Scientist: The target is a DUF5615 domain-containing protein from Nostocales: MNNLRFLADVHISPLTVAALKLKGYDILQSTDLLPNTAADVDILGLARVEGRIIITQDLNFLMLITMNLI

The starting nanobody is: QVQLQESGGGLVQSGGSLRLSCAASRNISSLIAVGWYRQAPGNQRELVASITRNGFIYYVDSVKGRFTISRDIAENTVYLQMNSLNPEDTAVYYCKGILRVGPYTYTYWGKGTQVTVSS

Backbone model:
């Protein structure tokens, strides 16, 4: 659990990210590194290079992650 | 605490080139990312390019193919090579550094350097 590293997409509230950090999760806010208008493929590319699992509520983003895992 | 200092701005003719430098007061490999932003009068500050510690690079569409971000860890400096400049690139350019210490993320900005592109 503590070895997993996360990247929150643009739709995840900064307050949620802060709360997860306080609970001991290794999570970064994507908007710290990318504009809030960044395309999903840029967020996926960032996550891959940084070795982070994307946290998202966006169904289309979940579909992109699933397709890349196959 | 991180101090960032931009340099290399100035006046250049359209089609010309400039190289901006962002010198950091501490080892830039300790920053999780360094980015270049720009702001023209009356506009919001916008991300132009960024590079992460692990080597992920982002460019806004309007500068792709013309601008190149790079870093020199030994000199603690991040560069923005700007080629094929046009008047729409006129702005104050800011360096942003992001430091992570445990669960905390800290953002640092430089003072900015003016880039002016004449037609």
């Amino acid at each position: 659990m503590n070895n997993l590293r996360f990247l929150a997409d643009v739709h995840i509230s900064p307050l949620t990210v802060a709360a997860l950090k306080l609970k001991g999760y290794d999570i970064l806010q994507s908007t710290d590194l990318l504009p809030n208008t960044a395309a999903d493929v840029d967020i996926l590319g960032l996550a891959r290079v940084e070795g982070r699992i994307i946290i998202t509520q966006d169904l289309n983003f979940l579909m992109l992650i699933t397709m890349n895992l196959i | 605490q991180v101090q960032l200092q931009e340099s290399g701005g100035g006046l250049v003719q359209s089609g010309g080139s400039l190289r901006l430098s962002c010198a950091a007061s501490r080892n830039i490999s300790s920053l999780i990312a360094v980015g270049w932003y720009r702001q023209a009068p009356g506009n919001q500050r916008e991300l132009v390019a960024s590079i992460t510690r692990n080597g992920f690079i982002y460019y806004v569409d309007s500068v792709k193919g013309r601008f190149t971000i790079s870093r020199d860890i030994a000199e603690n400096t991040v560069y923005l090579q700007m080629n094929s400049l046009n008047p729409e690139d006129t702005a104050v350019y800011y360096c942003k550094g992001i430091l992570r210490v445990g669960p905390y993320t800290y953002t640092y900005w430089g003072k900015g350097t003016q880039v002016t592109v004449s037609s």

All structures and binding effects discussed here are computed predictions rather than measurements.

What happens with leucine in place of Ala33 and phenylalanine in place of Asn54 in the binder?

Colleague: Predicted affinity falls sharply. Ala33, in CDR1, only grazes target Leu33, while Asn54, in CDR2, rests against target Val49 and hydrogen-bonds to Glu50. Phenylalanine cannot make that side-chain bond, but the variant has no reliable pose, and either edit could be responsible.

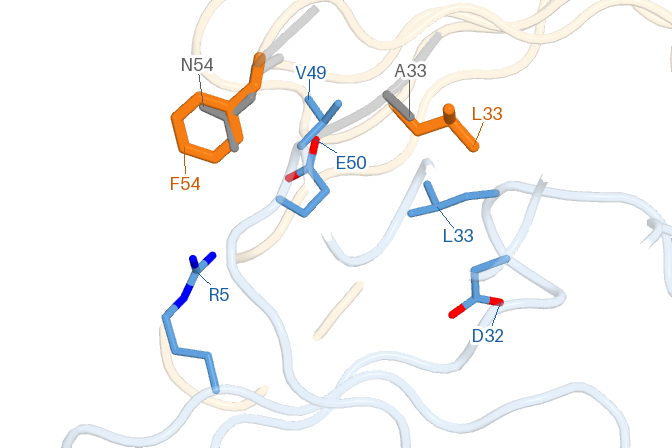
Leu33 and Phe54 overlaid on the earlier pose near target Leu33 and Glu50, with old side chains gray, new ones orange and target residues blue. Dashes in these pictures mark polar contacts in a single prediction; a bond that most other predictions lack is treated as absent in the text.

Scientist: What about tyrosine in place of Asn54 and aspartate in place of Phe56?

Colleague: The calculation strongly disfavors the pair and cannot place the binder confidently. Phe56, in CDR2, normally covers Gly45, Leu46 and Val49 on a target helix. A charged group probably suits that nonpolar patch poorly, though the tyrosine may also hurt.

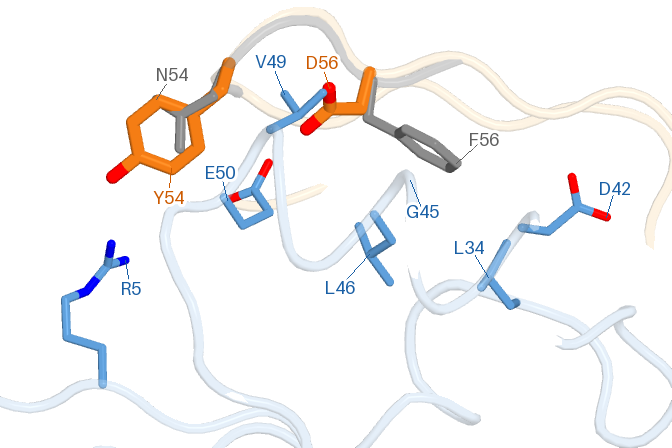
Tyr54 and Asp56 overlaid on the earlier pose near target Leu46, Val49 and Glu50.

Scientist: And arginine in place of Asn54?

Colleague: Predicted affinity rises, making this the current lead. Arginine keeps the packing against target Val49 and Glu50, and its hydrogen bonds with Glu50 now involve both residues' backbones. These bonds may outweigh repulsion from nearby target Arg5. Binder Phe56 and Pro103 also gain contact with target Asp42 and Leu22, respectively.

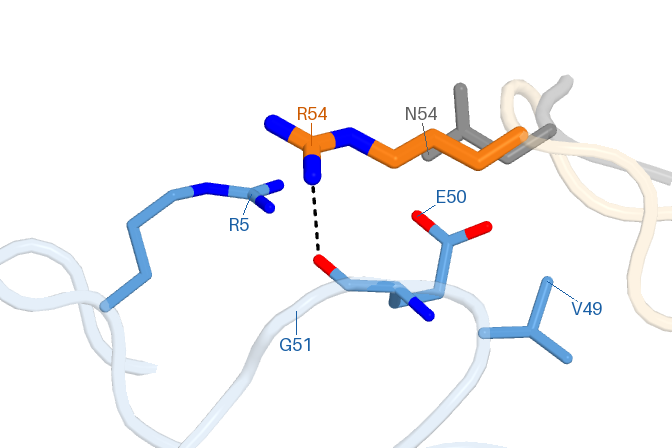
Arginine in place of Asn54, near target Arg5, Val49 and Glu50.

Scientist: How about isoleucine in place of Phe56 and asparagine in place of Arg100?

Colleague: This variant is much less likely to bind, by the model, and its pose is uncertain. It gives up both the ring on the helix and the CDR3 arginine that forms a salt bridge with target Asp26 and bonds to the Ile27 backbone. Their costs cannot be separated here.

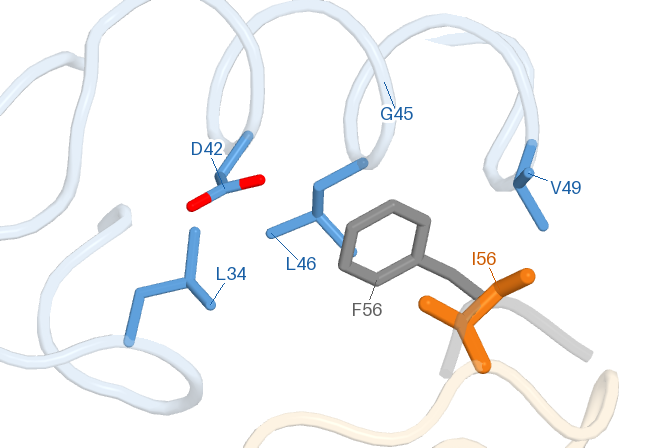
Isoleucine in place of Phe56, near target Gly45, Leu46 and Val49.

Scientist: What do valine in place of Ser50 and leucine in place of Ile57 do?

Colleague: They outperform the current lead in silico, and both carry forward. The contacts of these CDR2 residues explain little: position 50 skims target Leu33 before and after, and position 57 has no lasting partner. Binder Phe56 gains packing against target Leu34, perhaps through a small shift in seating.

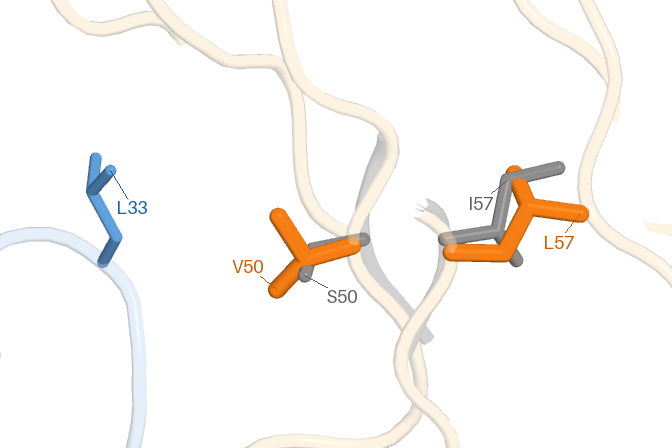
Valine in place of Ser50 and leucine in place of Ile57, with target Leu33.

Scientist: And valine in place of Arg100?

Colleague: Predicted affinity is about unchanged, so arginine stays. Valine merely brushes target Leu28, losing the Asp26 salt bridge and Ile27 hydrogen bond. It also removes a positive charge near target Lys21 and Arg52, so lost attraction and relieved repulsion may cancel.

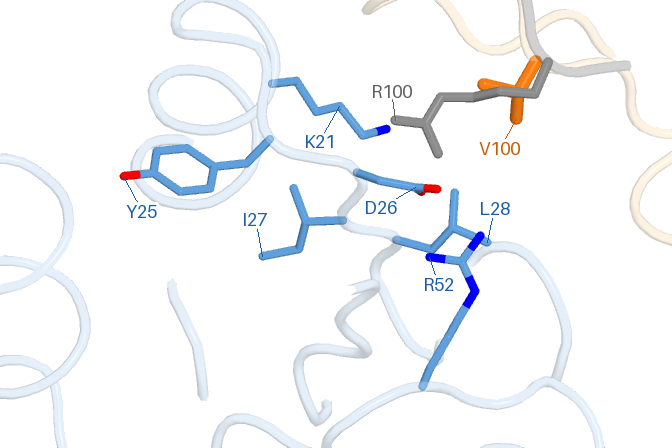
Valine in place of Arg100, near target Lys21, Asp26, Leu28 and Arg52.

Scientist: What about alanine in place of Val50 and isoleucine in place of Gly55?

Colleague: That is expected to be a far weaker binder, with no dependable pose. Val50 and Gly55 hardly meet the target, so lost contacts don't explain it. The CDR2 turn may need glycine's small size or backbone freedom, although alanine could contribute.

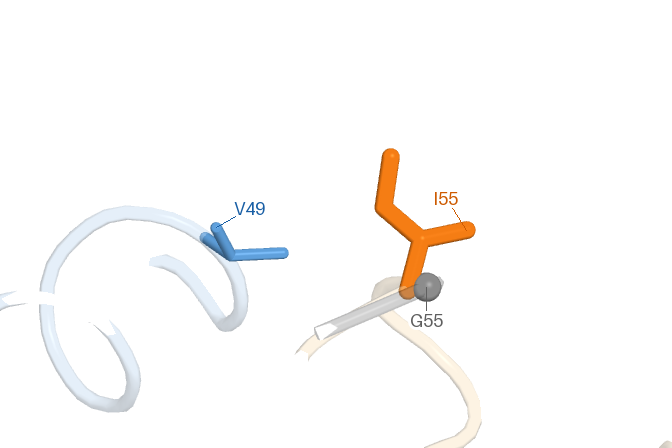
Isoleucine in place of Gly55, overlaid on the earlier pose beside target Val49.

Scientist: How do lysine in place of Ala33 and tyrosine in place of Phe56 fare?

Colleague: The calculation favors them, and both join the current lead. Lysine reaches further than alanine, packing against target Leu33 and hydrogen-bonding to the backbone there and at Asp32. Tyrosine preserves the ring's packing and adds hydrogen bonds to target Asp42, including its backbone. Elsewhere, binder Tyr58 gains contact with target Ala38, while Thr105 loses its bond to target Lys21. The new bonds plausibly explain the gain, but neither edit can be credited alone.

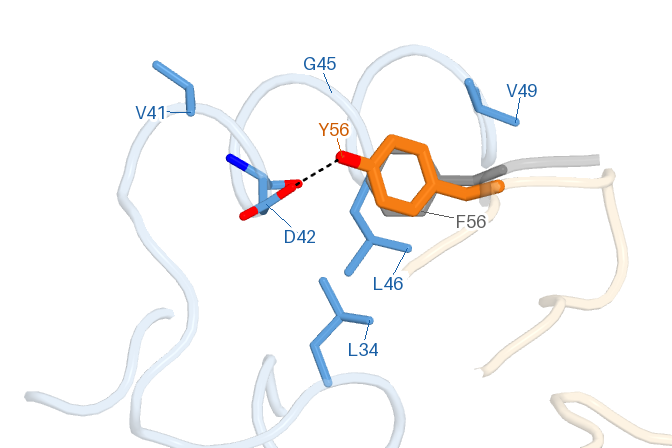
Tyrosine in place of Phe56, near target Leu34, Asp42 and Leu46.

Scientist: And leucine in place of Ile32 with phenylalanine in place of Gly55?

Colleague: Predicted affinity falls. In CDR1, Ile32 touches target Leu28 and Leu33, whereas leucine keeps only Leu28. Phenylalanine adds no substantial contact. Binder Lys33, Thr52 and Arg53 also lose interactions, suggesting that both loops sit less snugly.

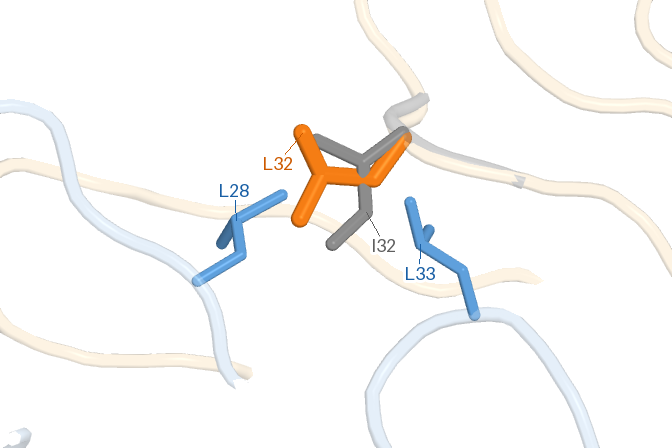
Leucine in place of Ile32, near target Leu28 and Leu33.

Scientist: What about tryptophan in place of Ile32?

Colleague: It underperforms badly in silico, leaving no trustworthy pose. The large ring probably cannot fit where isoleucine meets target Leu28 and Leu33. Together with leucine's lost contact, this suggests that shape matters here as well as hydrophobicity.

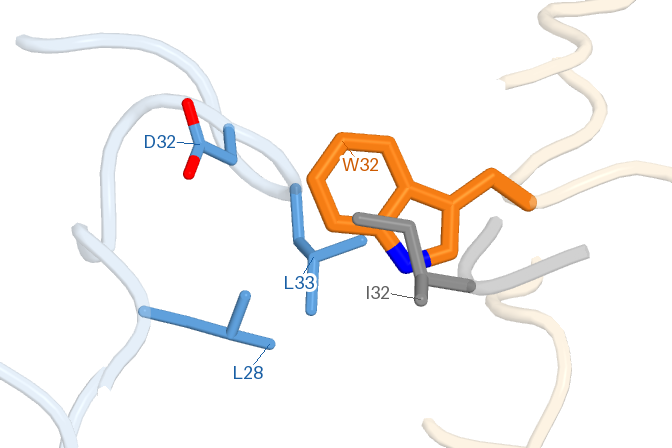
Tryptophan in place of Ile32, near target Leu28, Asp32 and Leu33.

Scientist: What comes of serine in place of Pro103 and leucine in place of Tyr104?

Colleague: Binding becomes far less likely, by the model, and the placement is unresolved. In CDR3, Pro103 lies against target Lys21 and Leu22, while Tyr104 only grazes Leu22. Serine may sacrifice that packing and loosen the loop, though its effect is not isolated.

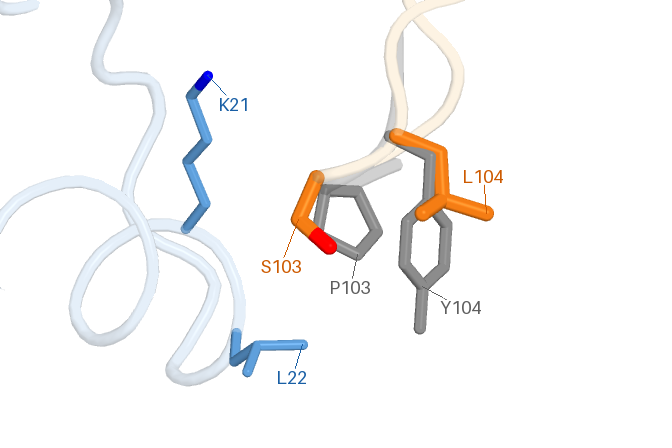
Ser103 and Leu104 overlaid on the earlier pose near target Lys21 and Leu22.

Scientist: And tryptophan in place of Val50 with valine in place of Tyr56?

Colleague: Predicted affinity drops steeply, and no convincing pose emerges. In the current lead, Val50 sits against target Leu34, where tryptophan may be too bulky. Valine at 56 lacks both tyrosine's broad face and its hydroxyl for target Asp42.

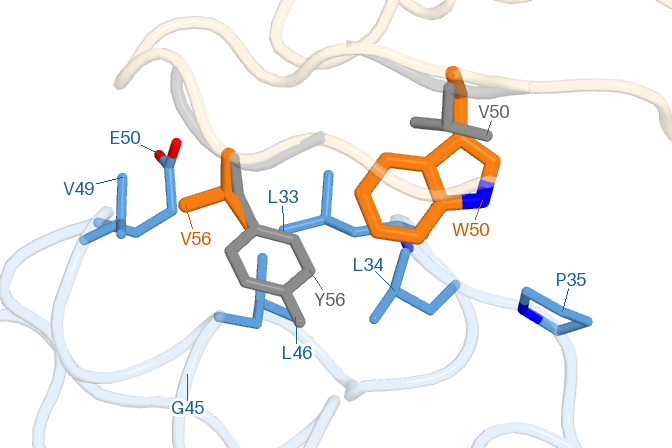
Trp50 and Val56 overlaid on the earlier pose near target Leu34 and Leu46.

Scientist: How about serine in place of Tyr56 and lysine in place of Arg100?

Colleague: A much weaker binder is expected, with no clear pose. Serine has a hydroxyl but is probably too short to cover the helix and reach target Asp42. Lysine keeps the charge, and valine's neutral result at 100 makes the lost ring the likelier cause.

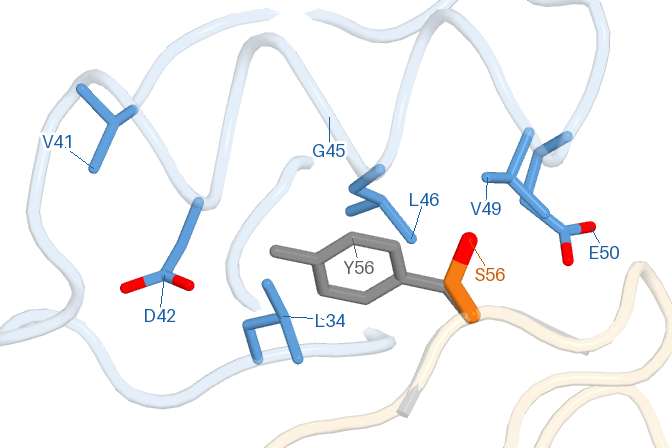
Serine in place of Tyr56, overlaid on the earlier pose near target Asp42 and Leu46.

Scientist: What about serine in place of Arg54 and lysine in place of Tyr104?

Colleague: The calculation disfavors this variant. Serine still bonds to target Glu50 but loses the backbone bonds and Val49 packing, and lysine finds no stable partner. Binder Thr52 loses its Glu50 bond and Leu46 contact, and Ile32 leaves target Leu28. A new salt bridge from Arg100 to target Asp32 apparently cannot compensate.

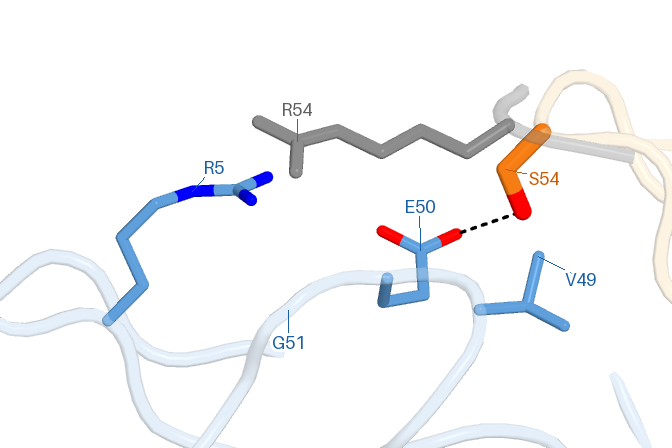
Serine in place of Arg54, near target Val49 and Glu50.

Scientist: And asparagine in place of Tyr58 with valine in place of Pro103?

Colleague: Predicted affinity falls a long way, and the pose is unreliable. Tyr58, in CDR2, spans target Leu34, Pro35, Ala38 and Asp42, a surface asparagine is probably too small to cover. Losing proline's fit against target Lys21 and Leu22 may add to the cost.

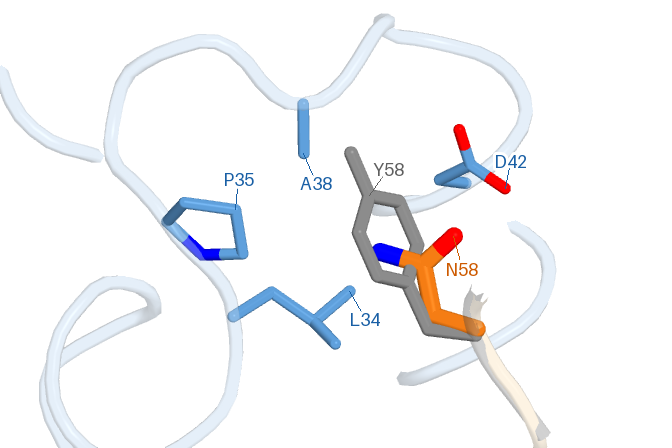
Asparagine in place of Tyr58, overlaid on the earlier pose near target Leu34, Pro35 and Ala38.

Scientist: What do asparagine in place of Thr52 and histidine in place of Tyr56 do?

Colleague: They greatly underperform in silico, without a settled pose. Thr52, in CDR2, touches target Leu46 and hydrogen-bonds to Glu50. Both replacements can form hydrogen bonds, but their different reach and greater polarity may spoil the fit against the helix.

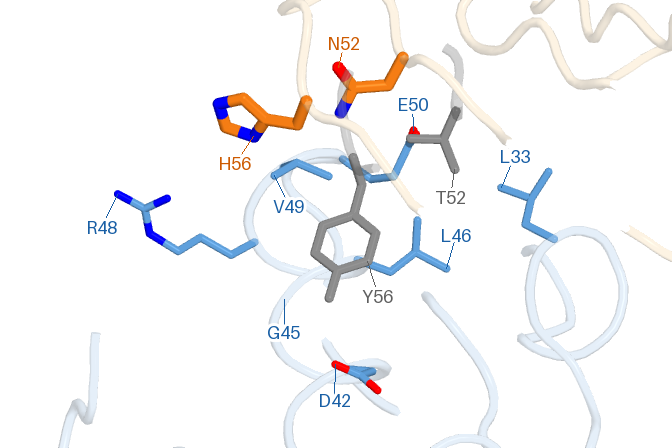
Asparagine in place of Thr52 and histidine in place of Tyr56, near target Asp42, Leu46 and Glu50.

Scientist: And arginine in place of Lys33 with serine in place of Pro103?

Colleague: The pair is heavily disfavored by the calculation. Arginine keeps the contacts with target Leu33 but loses the Asp32 backbone bond, and serine makes no lasting contact. Binder Thr52 and Arg53 also lose interactions with target Glu50. Every variant replacing Pro103 fares poorly, though always alongside another edit.

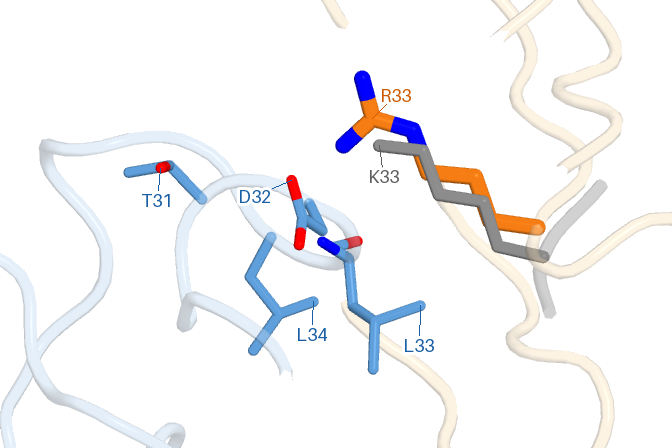
Arginine in place of Lys33, near target Asp32 and Leu33.

Scientist: Which design is best overall?

Colleague: The current lead, carrying Lys33, Val50, Arg54, Tyr56 and Leu57. Its modelled interface is confident, and it is expected to be a far stronger binder than the starting nanobody. Its sequence is: QVQLQESGGGLVQSGGSLRLSCAASRNISSLIKVGWYRQAPGNQRELVAVITRRGYLYYVDSVKGRFTISRDIAENTVYLQMNSLNPEDTAVYYCKGILRVGPYTYTYWGKGTQVTVSS

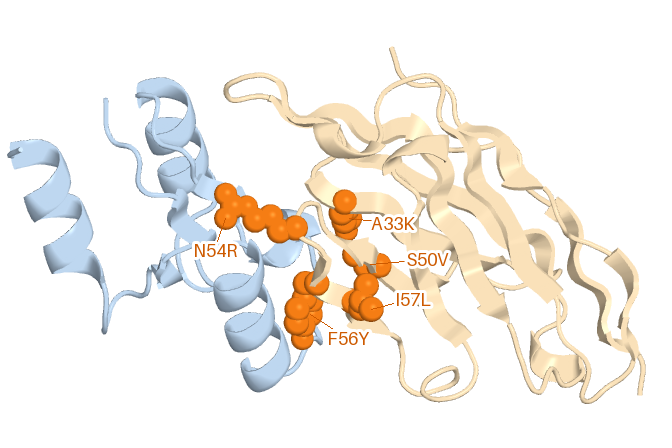
The final complex, with the target pale blue, the binder pale orange and side chains that differ from the start as orange spheres.

Scientist: What does this target want from a binder?

Colleague: The predictions favor an interface centered on CDR2. Aromatic rings at binder positions 56 and 58 cover the target's helix and neighboring loop, with Tyr56 also bonding to Asp42. Compact Thr52 and long Arg54 combine packing with hydrogen bonds at target Glu50. In CDR1, branched Ile32 fits against target leucines, and Lys33 reaches the target backbone. In CDR3, proline appears preferred at 103, while position 100 tolerates valine despite losing its salt bridge.

The predictions argue against tryptophan at 32. On the less direct evidence of paired edits, they also discourage bulk at 50 or 55, aromatics at 54, smaller side chains at 56 or 58, and replacing Pro103.